Q: The target is the molybdopterin synthase sulfur carrier subunit from Actinomycetes, and the sequence may be one domain of it. Target: MRITLVIPQMLRSTADGAGRLRLSLEDRATLRQLLDELAISHPALERRLRDETRTLRRYVNFYVDGTECRALDGAATTLSDGAEVRIVPSVAGG
The binder is a 90-residue minibinder. Starting design: GLSEEERKKVEDYIQQFPILELFYKPGNEEADDAFNKMMDDIANSPSKEMKLAMLDEMEKKAKEEAKDPKYKEVAEELLQMIANAKKELQ
What does this target do, and where does the binder sit?

A: It is a small protein that carries sulfur for building the molybdenum cofactor. The modelled site joins three kinds of surface. One is basic: the target's Arg47, Arg48, Arg57 and Arg58. One is greasy: its Met10, Pro89, Val91 and Ala92, with Tyr59 beside the arginines. The third is exposed backbone, around its Gln9 and Met10. The binder covers them mainly with helices 3 and 5. Every structure here is a model, and every verdict on binding is a prediction that rests on how that model's interface scores, not on a measurement.

Q: Start with helix 3 and the loop before it. Are Lys25Ile, Asn36Asp and Ile42Tyr together likely to strengthen binding?

A: No, the prediction is that they weaken it. In the starting design, the binder's Asn36 lies against the target's Arg57 and hydrogen-bonds to its Tyr59, Ile42 rests on Val91, and Lys25 only grazes Arg48. The variant has no reliable modelled placement, so its new contacts can't be read. Tyr42 may be too bulky and polar for the spot at Val91, but the three changes can't be separated. The starting design remains the running best.

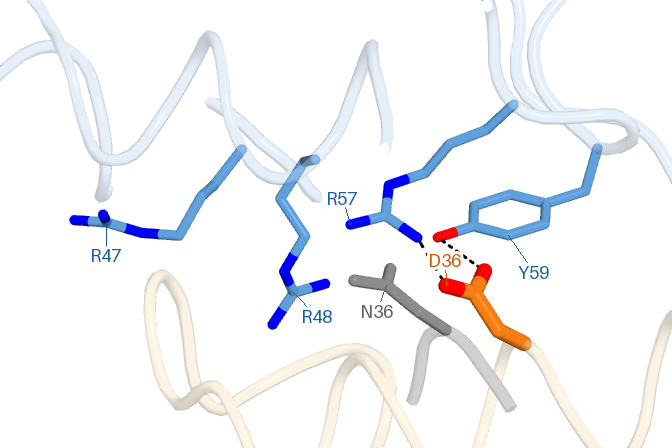
Close-up of Asn36Asp, with the old side chain gray, the new one orange, and the target's Arg47, Arg48, Arg57 and Tyr59 blue. These views use one predicted model apiece and draw its polar contacts as dashes; some don't hold up in repeat predictions, and the text doesn't count them.

Q: Is Pro26Leu with Asn36Asp an upgrade over the running best for binding?

A: No, it's predicted to be a large downgrade. The binder's Pro26, in the loop before helix 3, sits against the target's Thr14, while Asn36 has the Arg57 and Tyr59 contacts already described. Again the model finds no dependable pose. An acidic residue near arginines sounds attractive, yet Asp36 also gives up an uncharged partner for Tyr59. Leu26 is bulkier than proline, and either change could be at fault. The running best stands.

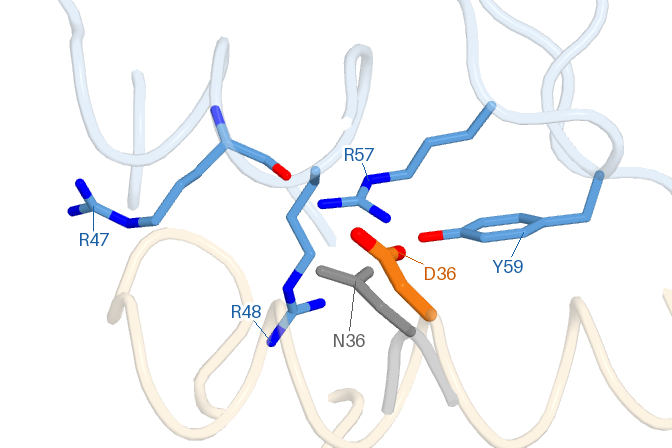
Asn36Asp, with the variant laid onto the earlier design's pose, near the target's Arg47, Arg48, Arg57 and Tyr59.

Q: Is the set Met39Gln, Ala43His and Glu73Ile an upgrade?

A: No, a downgrade, by the prediction. On helix 3, the binder's Met39 covers the target's Tyr59 and Val91, and Ala43 nestles against Arg58 and Tyr59. Glu73, on helix 5, just reaches Gln9. The variant's pose is too uncertain to show what replaces these contacts. A plausible reason is that Gln39 and His43 put polar groups where greasy ones had been, though no single change can be blamed. Nothing is carried forward.

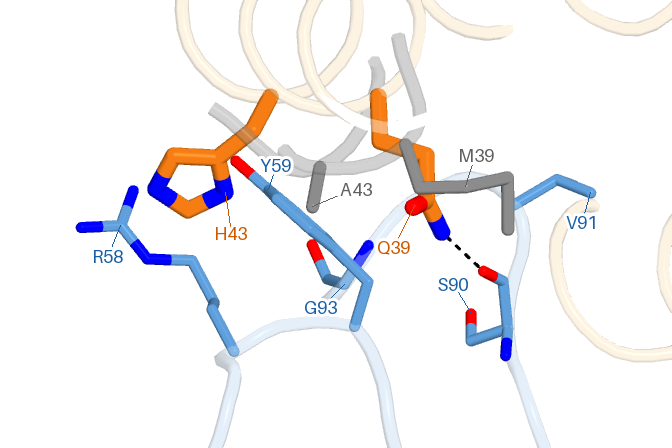
Close-up of Ala43His and Met39Gln, with the target's Arg58, Tyr59, Ser90, Val91 and Gly93.

Q: Are Asp32Gly and Glu73Gln likely to strengthen binding?

A: No, together they probably weaken it. The binder's Asp32, on helix 3, forms salt bridges with the target's Arg47 and Arg48; Glu73 has only its slight touch on Gln9. No trustworthy pose emerges for the variant. Glycine has no side chain to offer those arginines, so the lost negative charge is the likelier cause, but the pairing leaves that unproven. The starting design is still the running best.

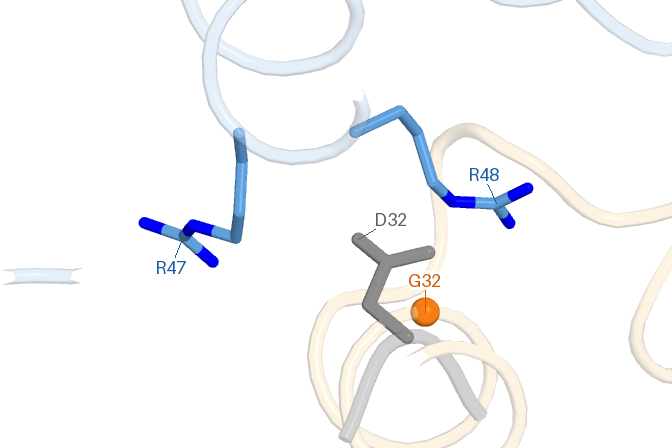
Close-up of Asp32Gly, with the target's Arg47 and Arg48.

Q: Is Glu77Arg with Met81Arg an upgrade over the running best for binding?

A: No, the prediction makes it a large downgrade. Both residues are on helix 5. The binder's Glu77 rests on the target's Pro8, Gln9 and Met10, and its side chain hydrogen-bonds to the backbone of Gln9 and Met10. Met81 covers Met10 and Pro89. The variant can't be placed with any certainty. Two arginines swap an acid for a base and a greasy side chain for a charged one, which probably suits this patch badly. Their separate shares are unknown, and neither is kept.

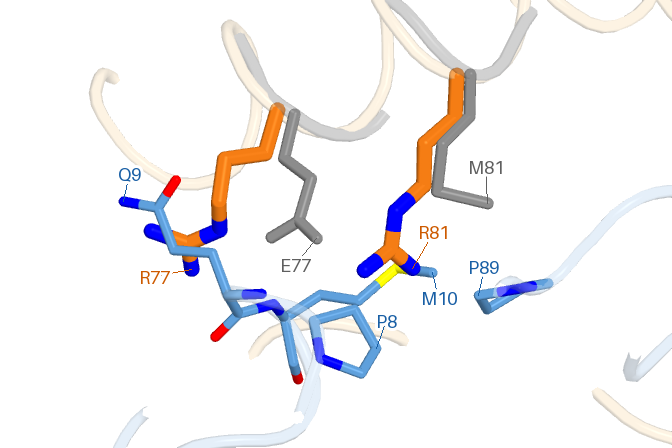
Glu77Arg and Met81Arg, with the variant laid onto the earlier design's pose, near the target's Pro8, Gln9, Met10 and Pro89.

Q: Is Ala85Gly, by itself, an upgrade?

A: No, a downgrade is predicted. The binder's Ala85, further along helix 5, lightly touches the target's Val91 and Ala92. That is little to lose, and the variant's pose is too unsure to show more. Glycine also tends to loosen a helix, which may contribute. The alanine stays.

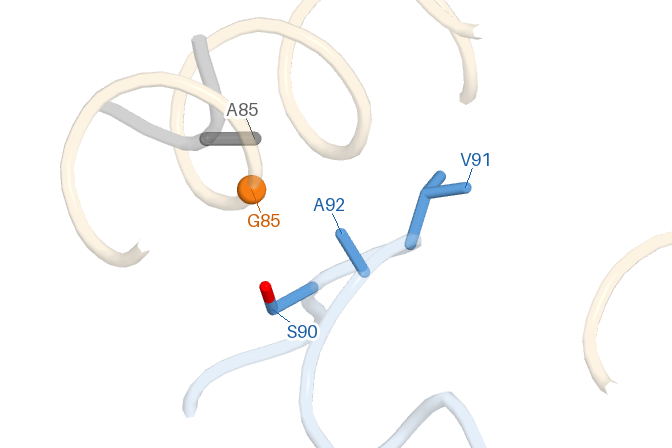
Close-up of Ala85Gly, with the target's Ser90, Val91 and Ala92.

Q: Are Pro26Gly, Asn36Val and Asp40Glu together likely to strengthen binding?

A: Yes, likely, and by a wide margin in the prediction. Gly26 trades proline's contact with the target's Thr14 for a hydrogen bond from its own backbone to Ser13. Val36 gives up the hydrogen bond to Tyr59 but packs against Arg48 and Arg57. Glu40 keeps Asp40's salt bridge to Arg57 and its contact with Tyr59. Elsewhere, the binder's Phe23 gains a backbone hydrogen bond to Ser13, Phe35 reaches Leu11, and Glu73 hydrogen-bonds to Gln9. A closer overall fit seems the best reading, with no way to divide the credit. All three changes are carried forward into a new running best.

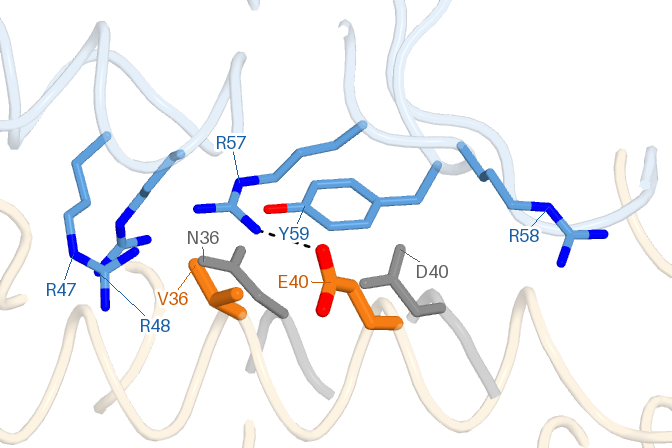
Close-up of Asn36Val and Asp40Glu, with the target's Arg47, Arg48, Arg57, Arg58 and Tyr59.

Q: Is Ala43Val an upgrade over the running best for binding?

A: Yes, it's a predicted upgrade, and a clear one. On helix 3, the binder's Ala43 sits against the target's Arg58 and Tyr59. Val43 keeps both and adds Val91. The change is tested alone, so the gain belongs to it, probably because a slightly larger greasy side chain covers more of the greasy surface. Val43 joins the running best.

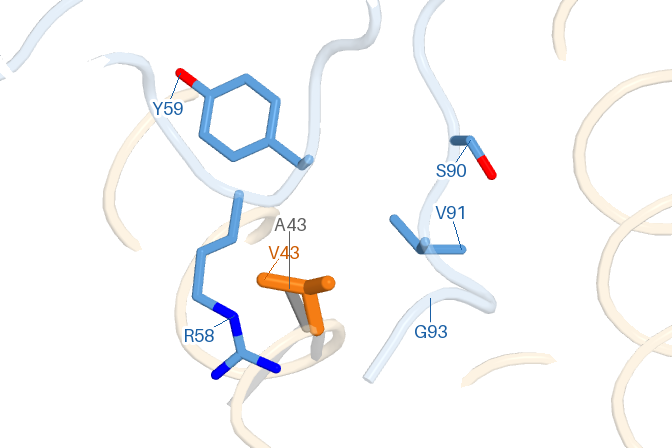
Close-up of Ala43Val, with the target's Arg58, Tyr59, Ser90, Val91 and Gly93.

Q: Is Met50Phe an upgrade?

A: No, a downgrade, as predicted. The binder's residue 50, on helix 4, has no lasting contact with the target before or after. Elsewhere, Val36 gains packing on Arg48 while Leu55 loses its hold on Val91. Those small shifts don't clearly explain the result; the bulky aromatic ring may disturb the binder itself. Met50 is retained.

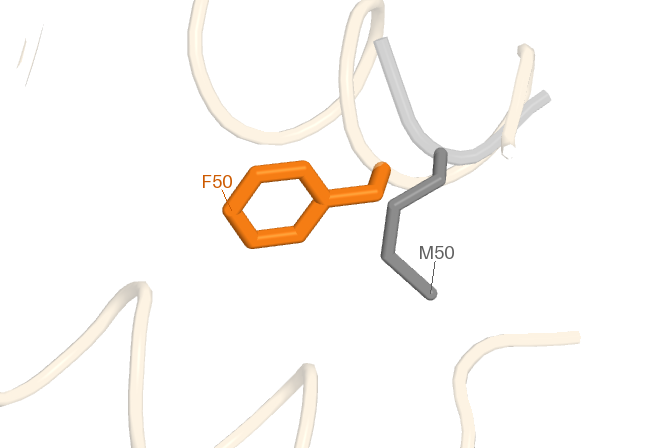
Close-up of Met50Phe, where no target residue is close enough to be drawn.

Q: Are Tyr24Thr and Glu73Ala likely to strengthen binding?

A: Yes, likely; the pair is predicted to be plainly better. The binder's residue 24, on helix 2, only brushes the target's Ser13, as tyrosine or as threonine. Ala73 gives up Glu73's hydrogen bond to Gln9 and most of its packing there. In exchange, the neighboring Val74 now packs on Met10, though Leu55 loses Val91. Added greasy contact at Met10 may outweigh the lost polar one, but the two changes share the credit. Both enter the running best.

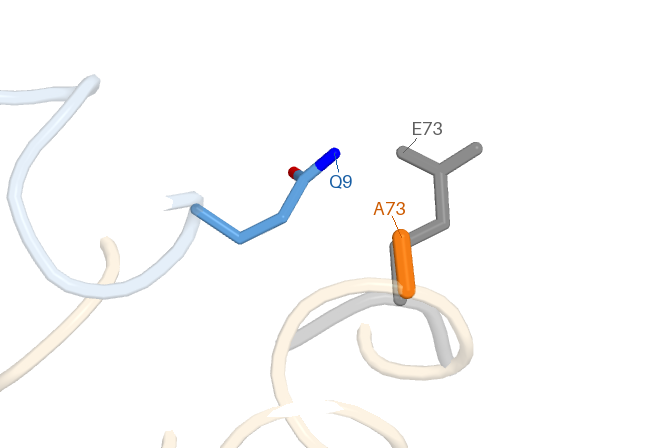
Close-up of Glu73Ala, with the target's Gln9.

Q: Is the set Asp33Asn, Val43Pro and Ala85Lys an upgrade over the running best for binding?

A: No, it's a downgrade, and a large one in the prediction. Asn33 gains a hydrogen bond to the target's Arg47, and Lys85 still packs on Ala92 as Ala85 does. Pro43, however, leaves Arg58, Tyr59 and Val91 for Ala92 and Gly93, and the binder's Lys51 loses its hydrogen bond to the backbone of Ala92. Proline disrupts helices, so it is the leading suspect within helix 3, though the trio isn't separated. None is kept.

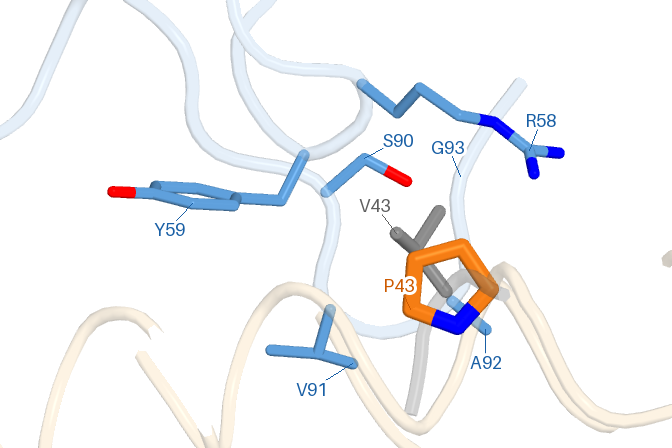
Close-up of Val43Pro, with the target's Arg58, Tyr59, Ser90, Val91, Ala92 and Gly93.

Q: Now Ala85Gly again, this time on the current running best. Is it an upgrade?

A: No, more of a sidegrade, by the prediction. In this design the binder's Ala85 packs on the target's Ala92; Gly85 merely skims Val91 and Ala92, while Leu55 regains Val91. The small loss and gain may roughly cancel. The same change is predicted to hurt the starting design, so its effect depends on its surroundings. Ala85 stays.

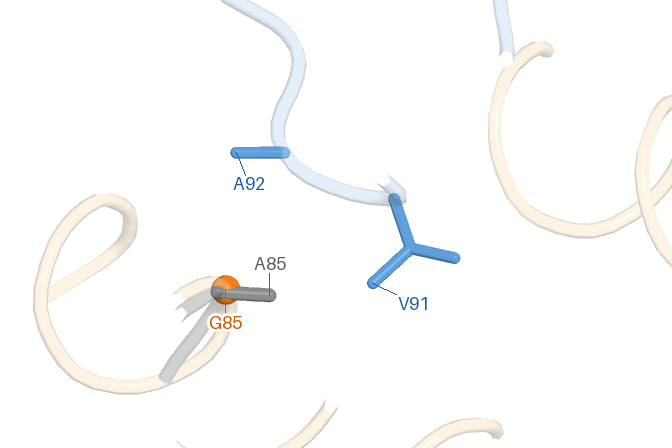
Close-up of Ala85Gly, with the target's Val91 and Ala92.

Q: Is Ala31Ser likely to strengthen binding?

A: No, probably neutral. The binder's residue 31, on helix 3, has only a faint touch on the target's Arg48, and serine leaves it that way. A small side chain replaces another small one at the margin, so little is expected to change. The running best keeps Ala31.

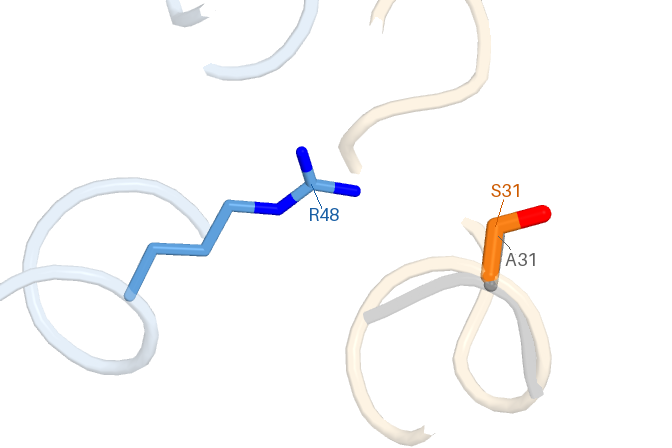
Close-up of Ala31Ser, with the target's Arg48.

Q: Is Asn84Ser an upgrade over the running best for binding?

A: No, it's predicted to be a sideways move. The binder's residue 84 is on helix 5 but has no steady contact with the target, either as asparagine or as serine. With no contact at stake, a neutral result is unsurprising. Asn84 remains.

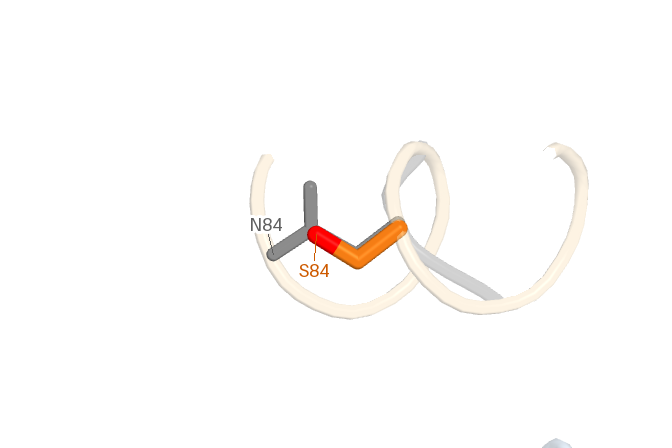
Close-up of Asn84Ser, where no target residue is close enough to be drawn.

Q: Is Gly26Thr an upgrade?

A: No, a downgrade, and the prediction makes it a large one. The binder's Gly26 uses its backbone to hydrogen-bond to the target's Ser13. Thr26 instead bonds through its side chain to Ser13's backbone, and packs on Ser13 too. On paper that is more contact, so the contacts don't explain the drop. The added bulk may strain a tight loop. Gly26 is kept.

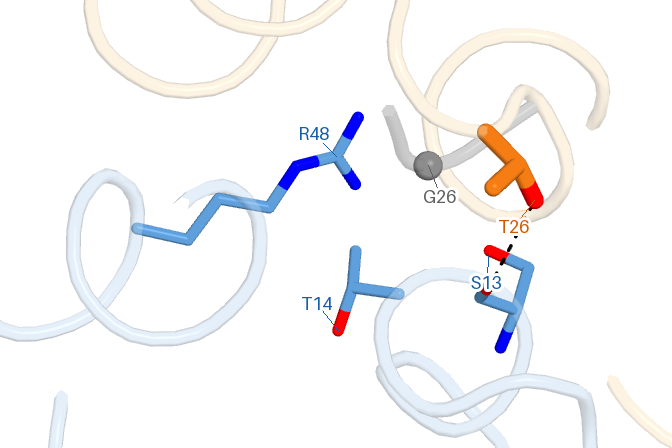
Close-up of Gly26Thr, with the target's Ser13, Thr14 and Arg48.

Q: Are Met50Ile and Ala85Gly together likely to strengthen binding?

A: No, probably neutral. The binder's Ile50, like Met50, has no steady contact with the target. Gly85 again thins the packing on Ala92, and Leu55 again picks up Val91. Isoleucine is greasy like methionine and lacks phenylalanine's ring, which may be why it is tolerated here. Neither change is carried forward.

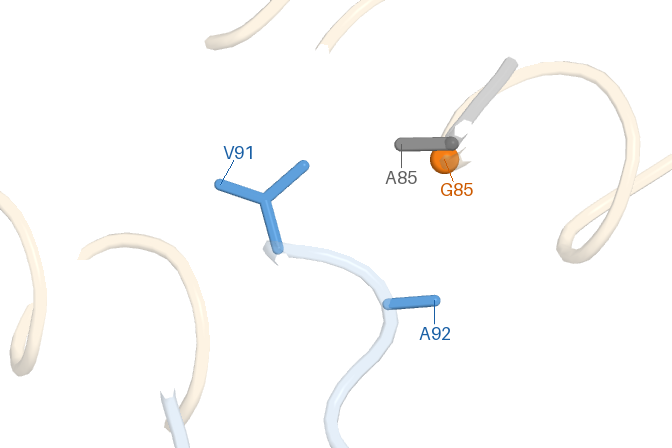
Close-up of Ala85Gly, from the variant that also has Met50Ile, with the target's Val91 and Ala92.

Q: Is Glu77Leu an upgrade over the running best for binding?

A: No, it's a predicted downgrade. Leu77 loses the side-chain hydrogen bonds to the backbone of the target's Gln9 and Met10, and of Glu77's packing on Pro8, Gln9 and Met10 it keeps only Gln9. The contacts around it reshuffle: the binder's Phe35 and Met39 gain Met10 and Lys51 bonds to Val91's backbone, but Val74 and Leu78 lose Met10 and Met39 loses Val91. Leucine can't make the hydrogen bonds, which probably matters most. Glu77 stays.

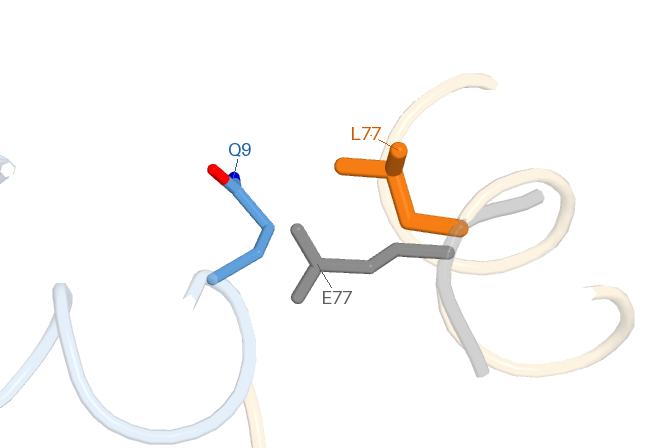
Glu77Leu, with the old binder laid onto the new pose, near the target's Gln9.

Q: Which design is the overall best, then?

A: It is the one that took on Tyr24Thr and Glu73Ala, on top of Pro26Gly, Asn36Val, Asp40Glu and Ala43Val. It is predicted to bind far better than the starting design, and its modelled interface is a confident one. Final design: GLSEEERKKVEDYIQQFPILELFTKGGNEEADDAFVKMMEDIVNSPSKEMKLAMLDEMEKKAKEEAKDPKYKAVAEELLQMIANAKKELQ

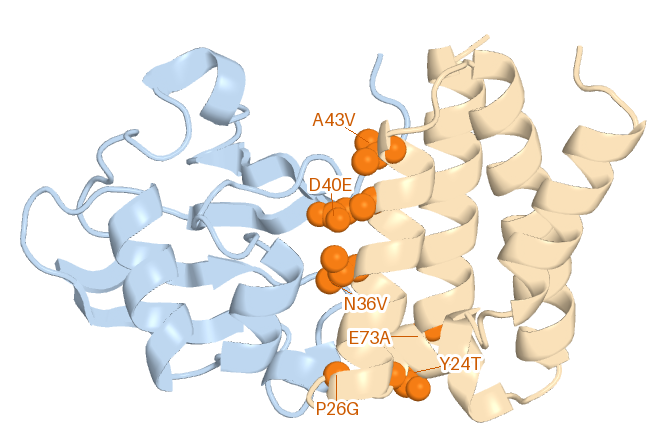
The whole final complex, with the target pale blue, the binder pale orange, and the side chains that differ from the start as orange spheres.

Q: What does this target want from a binder?

A: The predictions favor acids facing its arginines: the binder's Asp32 toward Arg48, and Glu40 toward Arg57. Losing Asp32 is tested only alongside another change, so that lesson is tentative. An acid isn't favored everywhere, since Asp36 appears only in weaker sets, while Val36 belongs to a much stronger one.

Around Tyr59 and Val91, they favor greasy side chains at 39, 42 and 43. Val43 over Ala43 is the best-supported case; histidine and proline there appear only in losing groups. Met81 and Val74 play a similar greasy role near Met10.

Position 77 calls for glutamate, which can both pack and hydrogen-bond to exposed backbone: leucine alone is predicted to be worse, and arginine fails in a pair. Position 26 favors glycine, with threonine much worse by itself. Position 85 suits a small residue, though glycine's effect varies with the design around it.

Avoid bulk in the loop at 26, proline within helix 3, and charge in place of Met81. Even away from the contacts, Phe50 carries a predicted cost, whereas serine at 31 or 84 makes little difference.